User: The target is a hydrogenase maturation protease from a Latescibacteria bacterium, possibly just one domain of it, and the binder is a 66-residue minibinder.

Target sequence: MEGGIGLRPDERAVILGIGNELRRDDGLGVVLARRLKDELPFPILEGGNAPENLLGEILDLGPDVVVIVDAVDFGGRPGEIRKIEREEMEGLGFSTHGPSVLPLVDFLEGEGIRTIILGVQPEDIRFGTGLSPEVQEAISDLEEMLRSL

Starting binder: SPLRELLEKVREAAKKHPGDIQAVVDVFAKFEEEDPEEFEKISDPASEALLKSGQPALIEYLESLV

Modelled complex:
Amino acid sequence: MEGGIGLRPDERAVILGIGNELRRDDGLGVVLARRLKDELPFPILEGGNAPENLLGEILDLGPDVVVIVDAVDFGGRPGEIRKIEREEMEGLGFSTHGPSVLPLVDFLEGEGIRTIILGVQPEDIRFGTGLSPEVQEAISDLEEMLRSL
Amino acid sequence: SPLRELLEKVREAAKKHPGDIQAVVDVFAKFEEEDPEEFEKISDPASEALLKSGQPALIEYLESLV
């Protein structure tokens, strides 16, 4: 299923990891991006907790699609990975405590860039360092999936 | 104010442990427990300052709020 994240043939992708690595599992997207830096046939960017600062770089890369990896509280089990539809994010309302992803999605879509949100259910987002065991496993699964593309 | 108290504790931790990110992370972790609403307002920009430019940048950020 992970290979079915919705990339189309011949789409040029950029992976954007976002979150706050000083808030435990909320840093998962940044950890993933750091682990895979220069490891993939497509760019993977470390957006941190201010991903809007990378919008110029993203536009310069000219992707067809940006895949956003973020901790999302969708009521799943810790470490559960799910593709989140934009409509679901609006319905969830308070799914994250990090930077709001919706203004980022709206900006990219307004530029004609498709967006895909890969959400990982966090267990612990208290201030501190380190990923919970279930989120560490999810990151390893995502890493294998992304390397197989 | 809670932010002024946080600033003073961060300054103390930075003075005792210069360059040690974990020392100020521990101060913030205690602030989160004590004042979670105020913590949520500042946690992301504070983290950005600390991760990008270290303890001095974090202190400057906190100083701008008080």
């Amino acid at each position: 299923m992970e290979g079915g994240i919705g990339l189309r043939p011949d789409e040029r992708a950029v992976i954007l990891g976002i979150g706050n690595e000083l808030r435990r599992d909320d840093g998962l997207g940044v950890v993933l991006a750091r682990r895979l830096k220069d490891e993939l046939p497509f760019p993977i960017l470390e957006g941190g907790n201010a991903p809007e600062n990378l919008l110029g770089e993203i536009l310069d890369l000219g992707p067809d699609v940006v895949v956003i990896v973020d901790a999302v509280d969708f009521g799943g089990r810790p470490g559960e990975i799910r593709k989140i539809e934009r409509e679901e994010m609006e319905g969830l309302g308070f799914s994250t405590h990090g930077p709001s992803v919706l203004p980022l999605v709206d900006f990219l879509e307004g530029e004609g860039i498709r967006t895909i949100i890969l959400g990982v259910q966090p267990e612990d987002i208290r201030f501190g360092t380190g990923l919970s065991p279930e989120v560490q496993e999810a990151i390893s699964d995502l890493e294998e999936m992304l390397r197989s593309l | 104010s809670p932010l002024r108290e946080l600033l003073e504790k961060v300054r103390e931790a930075a003075k005792k442990h210069p360059g040690d990110i974990q020392a100020v992370v521990d101060v913030f972790a205690k602030f989160e427990e004590e004042d979670p609403e105020e913590f949520e307002k500042i946690s992301d920009p504070a983290s950005e300052a600390l991760l990008k430019s270290g303890q001095p940048a974090l202190i400057e950020y906190l100083e701008s709020l008080v």

What is the site like?

Advisor: It is mostly loops, carrying the target's N20, E21, L22, R23, R24, N49, R126, F127 and T129, with R34 on a helix. The binder faces it with its second and third helices. Every structure and binding effect here is computed, not measured. Each round is compared with the working design, the best so far.

User: What is the expected binding outcome of D44E/L51P?

Advisor: Probably greatly diminished binding, so both swaps are dropped. In the binder's third helix, D44 hydrogen-bonds to the target's N20 and N49, and L51 rests against target L22. The variant has no reliable placement. Proline may distort the helix, or the longer glutamate may miss its partners, but their effects cannot be separated.

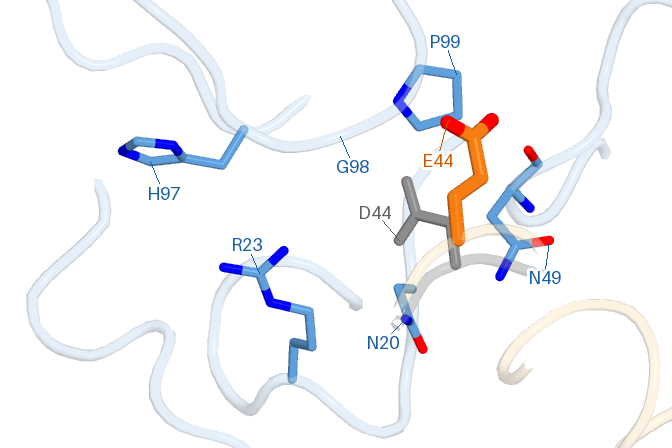
D44E, with the variant laid onto the earlier design's pose, shows the old side chain in gray, the new in orange, and target residues including N20, R23 and N49 in blue. In every panel, a dashed line is a polar contact in that particular model; some don't hold up in repeat predictions, and the text doesn't count them.

User: Weaker or stronger: the binder with V25E?

Advisor: Much weaker, by prediction. V25, in the binder's second helix, sits against the target's L22 and F127, and with glutamate no dependable pose emerges. Burying a charge between those hydrophobic side chains is probably costly. Valine stays.

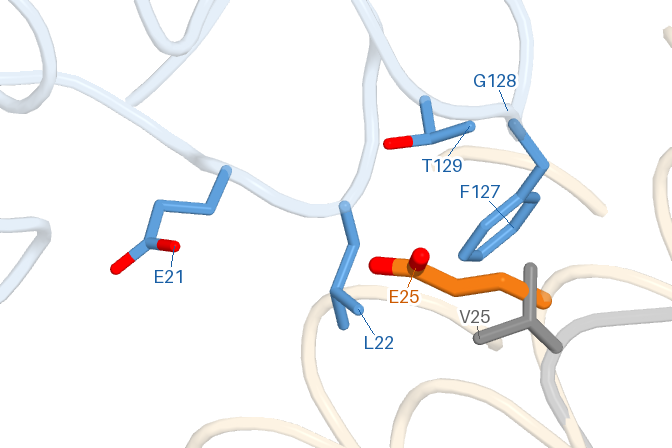
V25E is shown with target L22, F127 and their neighbours.

User: How does E32Y affect recognition of the target?

Advisor: Predicted recognition suffers badly. The binder's E32, in the second helix, hydrogen-bonds to the backbone of target F127, and the tyrosine variant cannot be placed with confidence. The ring may not fit its present surroundings, so the working design stands.

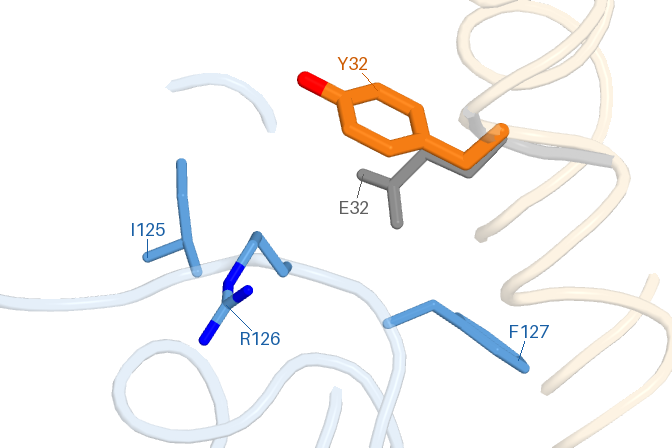
E32Y, laid onto the earlier design's pose, appears beside target I125, R126 and F127.

User: After E38A, does the binder attach better than before?

Advisor: No, it is expected to attach about as before. Position 38, in the binder's third helix, has no lasting contact with the target as either glutamate or alanine, which probably explains the indifference. The swap is not carried forward.

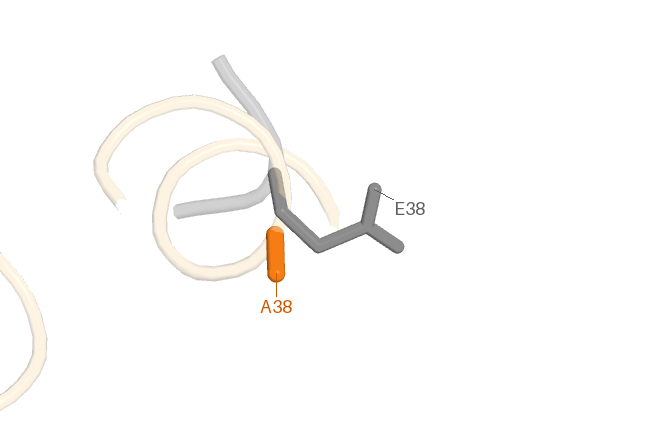
E38A is shown with no target residue close enough to draw.

User: Would you keep the F28V variant or drop it?

Advisor: Keep it; predicted binding improves, and it becomes the working design. Position 28, in the binder's second helix, touches target F127 before and after. With valine, the binder's A29 also reaches that ring, although its D44 loses the hydrogen bond to target N20. The smaller side chain plausibly lets F127 settle closer to the helix.

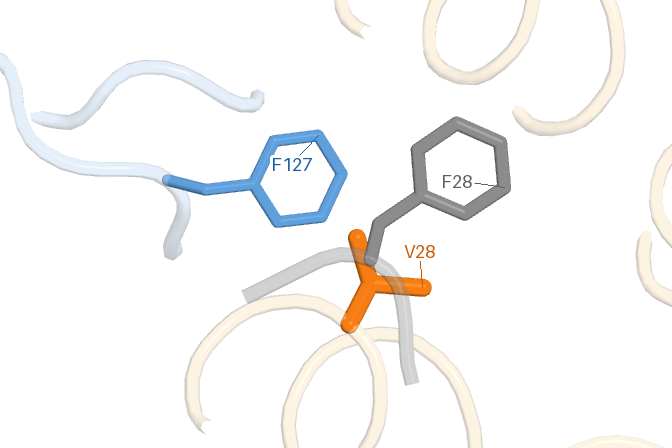
F28V is shown next to target F127.

User: What should we expect from S47R/L50F?

Advisor: Probably far poorer binding, so neither is kept. In the binder's third helix, S47 hydrogen-bonds to target N20, and both S47 and L50 lie against target L22. The variant finds no convincing pose. The added bulk may crowd this spot, though either swap could be responsible.

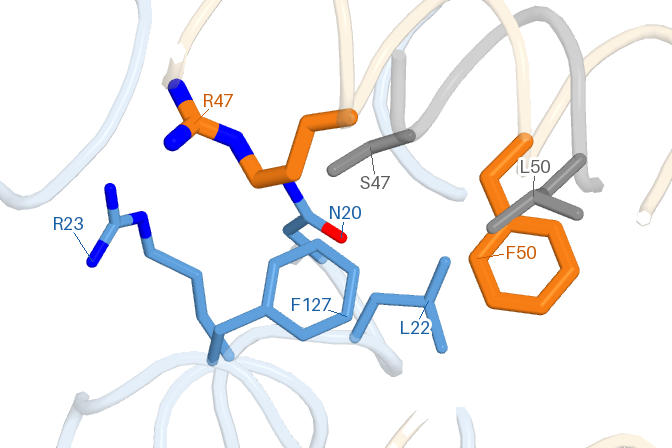
S47R/L50F is shown with target N20, L22, R23 and F127.

User: Is the binder weaker or stronger with F39L?

Advisor: Much weaker in the prediction. The binder's F39, in the third helix, leans on target R23 and F127, and leucine leaves the pose uncertain. A flat ring can lie against both arginine and another ring, which leucine probably imitates poorly. Phenylalanine stays.

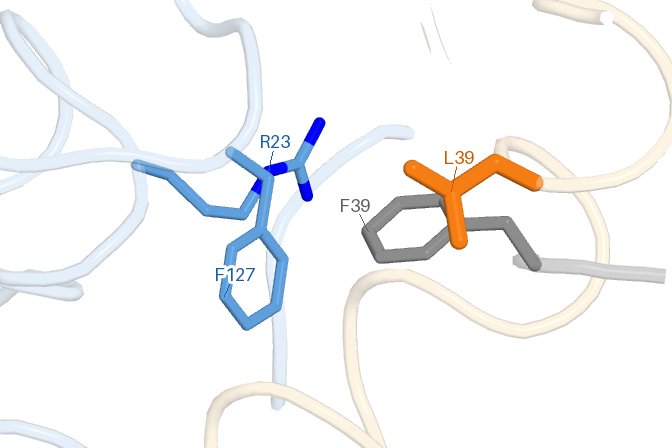
F39L appears alongside target R23 and F127.

User: Help me understand what L50A does to recognition.

Advisor: Recognition is predicted to suffer greatly. The binder's L50 contacts target L22, and the alanine variant has no trustworthy placement. Shortening the side chain probably removes hydrophobic packing that supports the interface or the binder's own fold. Leucine remains.

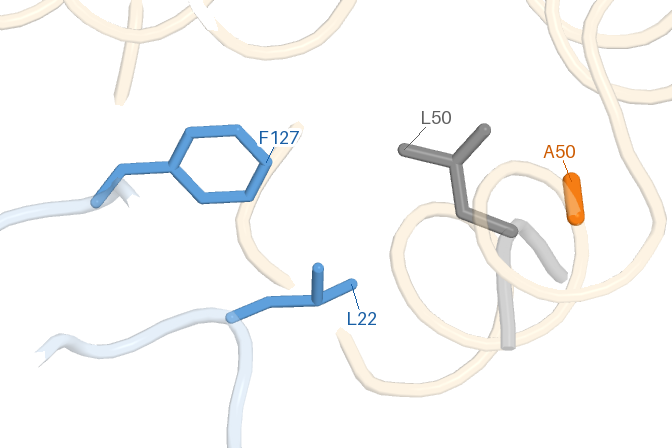
L50A is shown with target L22 and F127.

User: Does L51K make the binder attach better?

Advisor: No, it is predicted to attach far less well and is discarded. The binder's L51 touches target E21 and L22, while lysine retains only L22. New contacts do appear: binder E33 forms a salt bridge with target R126, binder E48 hydrogen-bonds to target N49, and binder L50 meets target F127. They evidently fail to compensate, perhaps because a charged side chain makes poor cover for L22.

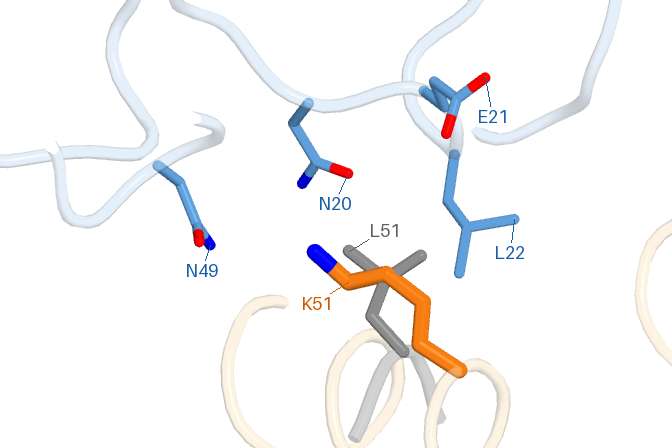
L51K is shown among target N20, E21, L22 and N49.

User: Keep or drop V25A/E48Q?

Advisor: Drop it; predicted binding suffers heavily. The binder's V25 touches target F127 and G128 in the working design, and alanine keeps only F127. Binder position 48 just grazes target N49 either way. Binder S47 gains contact with F127, but binder E32 leaves target R126, and binder E40 loses its salt bridge to target R23. Thinner packing may shift the interface, though this pair isolates neither swap.

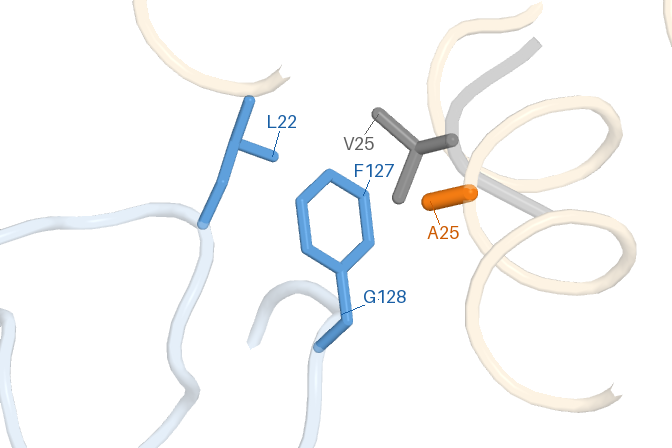
V25A is shown with target L22, F127 and G128.

User: What is the likely binding outcome of V25F/E40K?

Advisor: Probably sharply diminished binding, and the pair is set aside. The binder's V25 fits against target F127 and G128, and its third-helix E40 pairs with target R23. No reliable pose survives the swaps. Phenylalanine could be too large, and lysine could repel the arginine, but their shares are unknown.

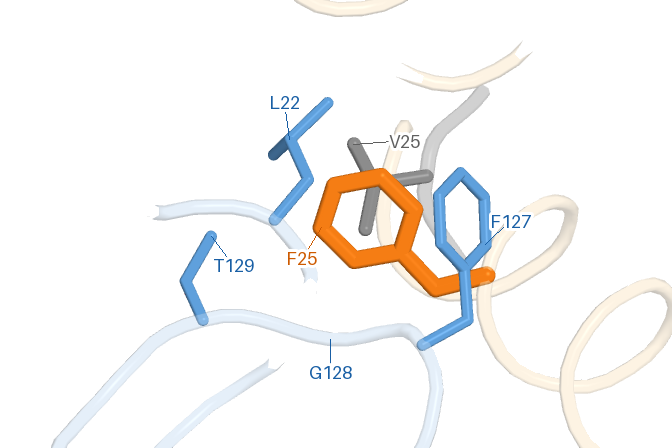
V25F appears with target L22, F127, G128 and T129.

User: Weaker or stronger with Q22M/L51F?

Advisor: Far weaker, as modelled, so both are dropped. The binder's Q22, in the second helix, hydrogen-bonds to target T129, and its L51 rests against target E21 and L22. The variant's placement is uncertain. Methionine cannot replace glutamine's hydrogen bonding, and phenylalanine may be the wrong shape; either could account for this.

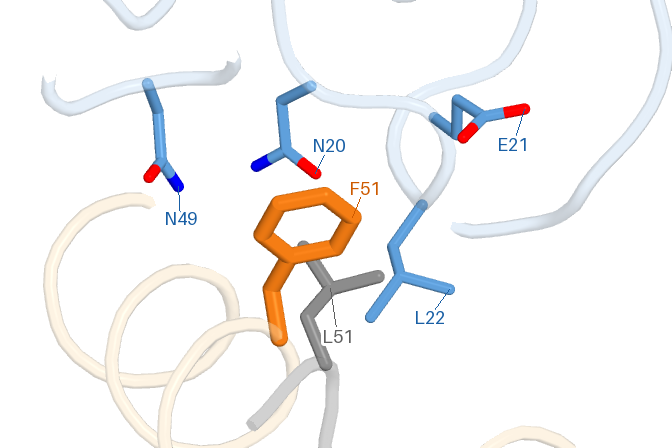
L51F is shown with target N20, E21, L22 and N49.

User: What effect does E40D have on recognition?

Advisor: Predicted recognition looks essentially the same. The binder's E40 forms a salt bridge with target R23, while the shorter aspartate makes no persistent target contact. That suggests the bridge contributes little here. With nothing gained, glutamate stays.

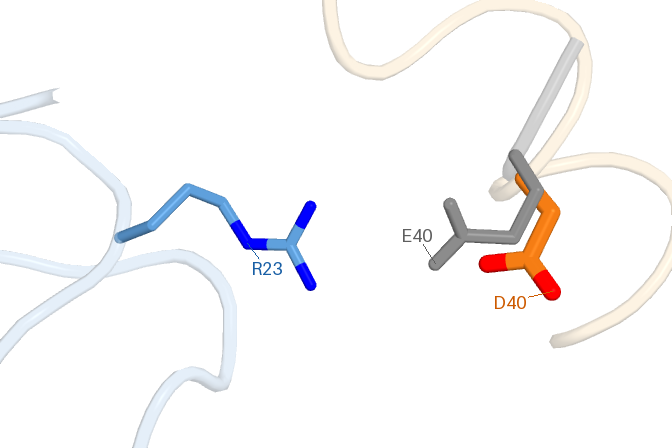
E40D is shown beside target R23.

User: Does the binder attach better after L50M?

Advisor: No, it is expected to attach less well, so leucine is retained. Methionine only brushes target L22, where leucine sits against it. Binder D44 gains contact with target H97, but binder S47 leaves L22, and binder E40 and S43 lose their polar links to target R23. Taken with L50A, this suggests that leucine's size and branched shape both help seat the third helix.

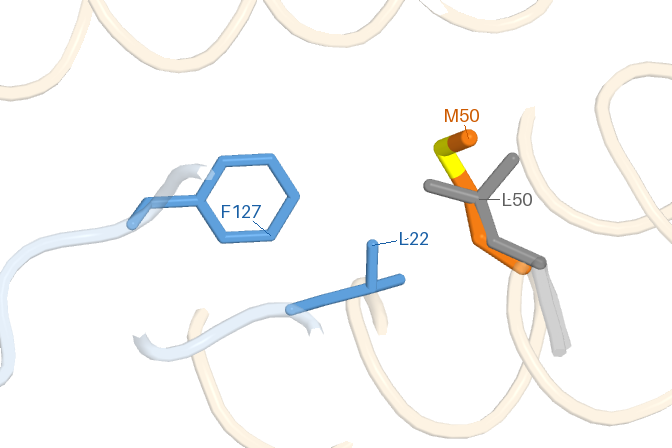
L50M appears with target L22 and F127.

User: Would you keep or drop E32Y on the current working design?

Advisor: Keep it; predicted binding improves, giving a new working design. Tyrosine gives up glutamate's salt bridge to target R23 and its hydrogen bond to the target's F127 backbone, while still lying against R126 and F127. Binder V25 regains target L22. Binder S43 trades its hydrogen bond to R23 for packing against R23 and F127, and binder F39 leaves F127.

The same swap fared badly earlier, and the only difference between the two backgrounds is F28V. Position 28 is one helical turn away, so shrinking it plausibly makes room for tyrosine.

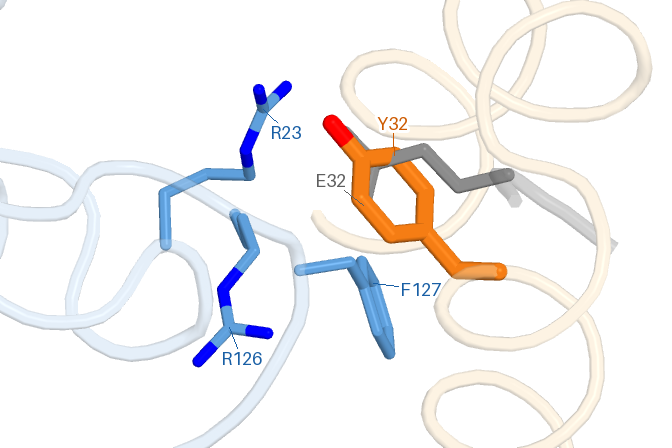
E32Y is shown with target R23, R126 and F127.

User: What binding outcome is expected for S43V?

Advisor: Probably unchanged binding, so it is not adopted in this round. The binder's S43, in the third helix, touches target R23 and F127, while valine touches only F127. Binder Y32 gains a hydrogen bond to R23, and binder L50 loses contact with target L22. These changes may roughly cancel.

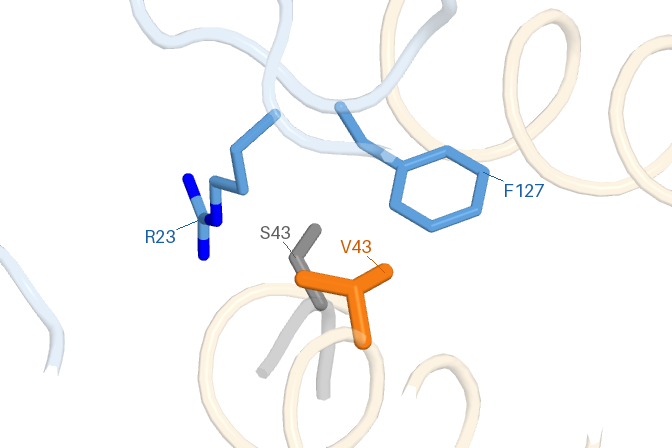
S43V is shown between target R23 and F127.

User: And V25A by itself: weaker or stronger?

Advisor: Weaker, the prediction says. The binder's V25 spans target L22 and F127, but alanine reaches only L22, and binder S43 also loses contact with target R23. Valine stays, seemingly because it fills this hydrophobic space as alanine cannot.

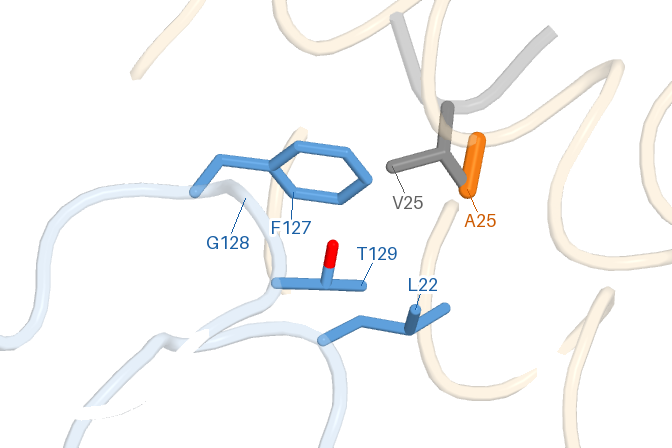
V25A appears with target L22, F127, G128 and T129.

User: How does S47V change recognition?

Advisor: Recognition is expected to suffer severely. The binder's S47 hydrogen-bonds to target N20 while touching L22, and the valine variant has no credible pose. Valine lacks the hydroxyl and adds bulk, so the spot probably needs something small and polar. Serine stays.

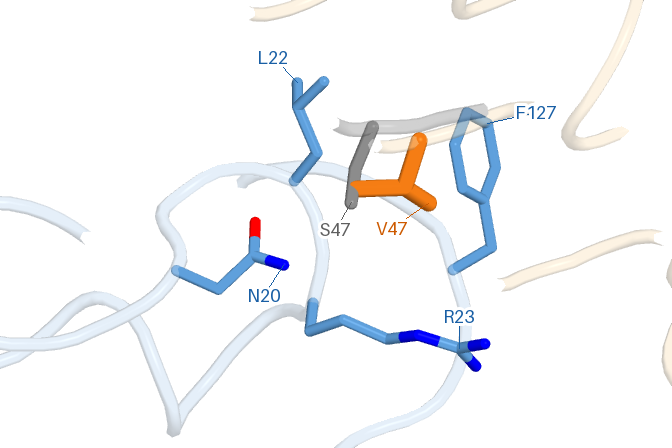
S47V is shown with target N20, L22, R23 and F127.

User: With I21R/S43V, does the binder attach better than before?

Advisor: Yes, it is predicted to attach better, and both swaps are carried forward. The binder's I21, in the second helix, has no regular target contact, whereas arginine forms a salt bridge with target E21, despite lying near the target's positive R34. The other changes repeat those of S43V alone: binder V43 touches target F127, binder Y32 hydrogen-bonds to target R23, and binder L50 leaves target L22. Since S43V alone made little difference, the gain points to I21R, though arginine is only tested alongside V43.

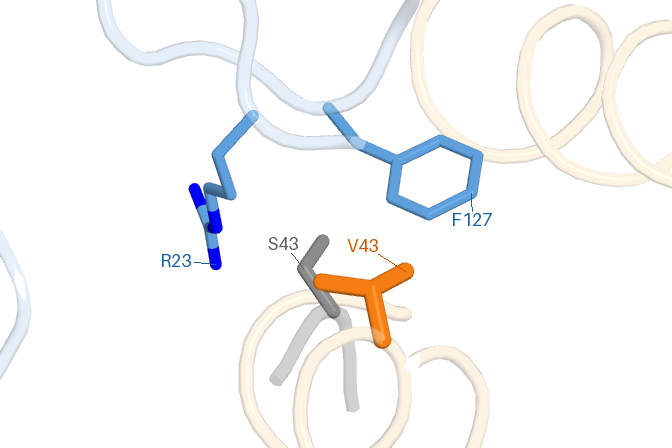
S43V is shown with target R23 and F127.

User: Which design is best overall?

Advisor: The one carrying I21R/F28V/E32Y/S43V. It is predicted to bind far better than the start, with a confidently modelled interface.

Final binder: SPLRELLEKVREAAKKHPGDRQAVVDVVAKFYEEDPEEFEKIVDPASEALLKSGQPALIEYLESLV

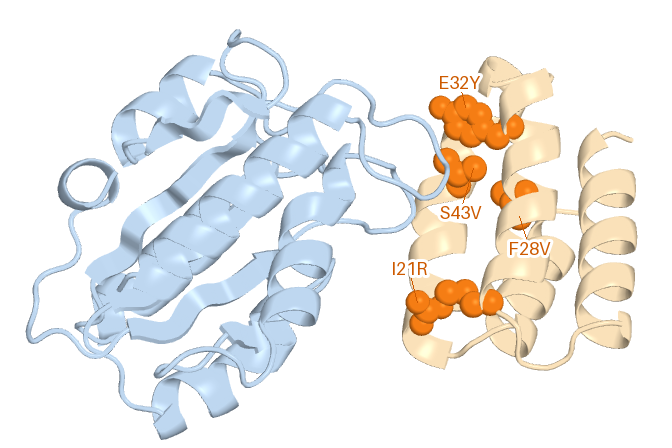
The whole final complex shows the target in pale blue, the binder in pale orange, and side chains that differ from the start as orange spheres.

User: So what does this target want from a binder?

Advisor: The predictions favor close hydrophobic packing around the target's F127 and L22. Binder V25, V28, A29, Y32 and V43 surround F127, with tyrosine favored only once position 28 is small. Binder V25, S47 and L51 cover L22, and the small, polar S47 also bonds to target N20. Binder F39 and L50 are worth retaining, since their replacements fare worse, although neither keeps a steady target contact in the final model.

Around this core, the predictions favor arginine at binder position 21, facing target E21. Binder Q22 bonds to target T129, binder E33 pairs with target R24, and binder Y32, E40 and D44 engage target R23. Not every such link need matter, as E40D suggests.

The predictions argue against glutamate or alanine at binder position 25, lysine at 51, valine at 47, leucine at 39, alanine or methionine at 50, and tyrosine at 32 while phenylalanine occupies 28.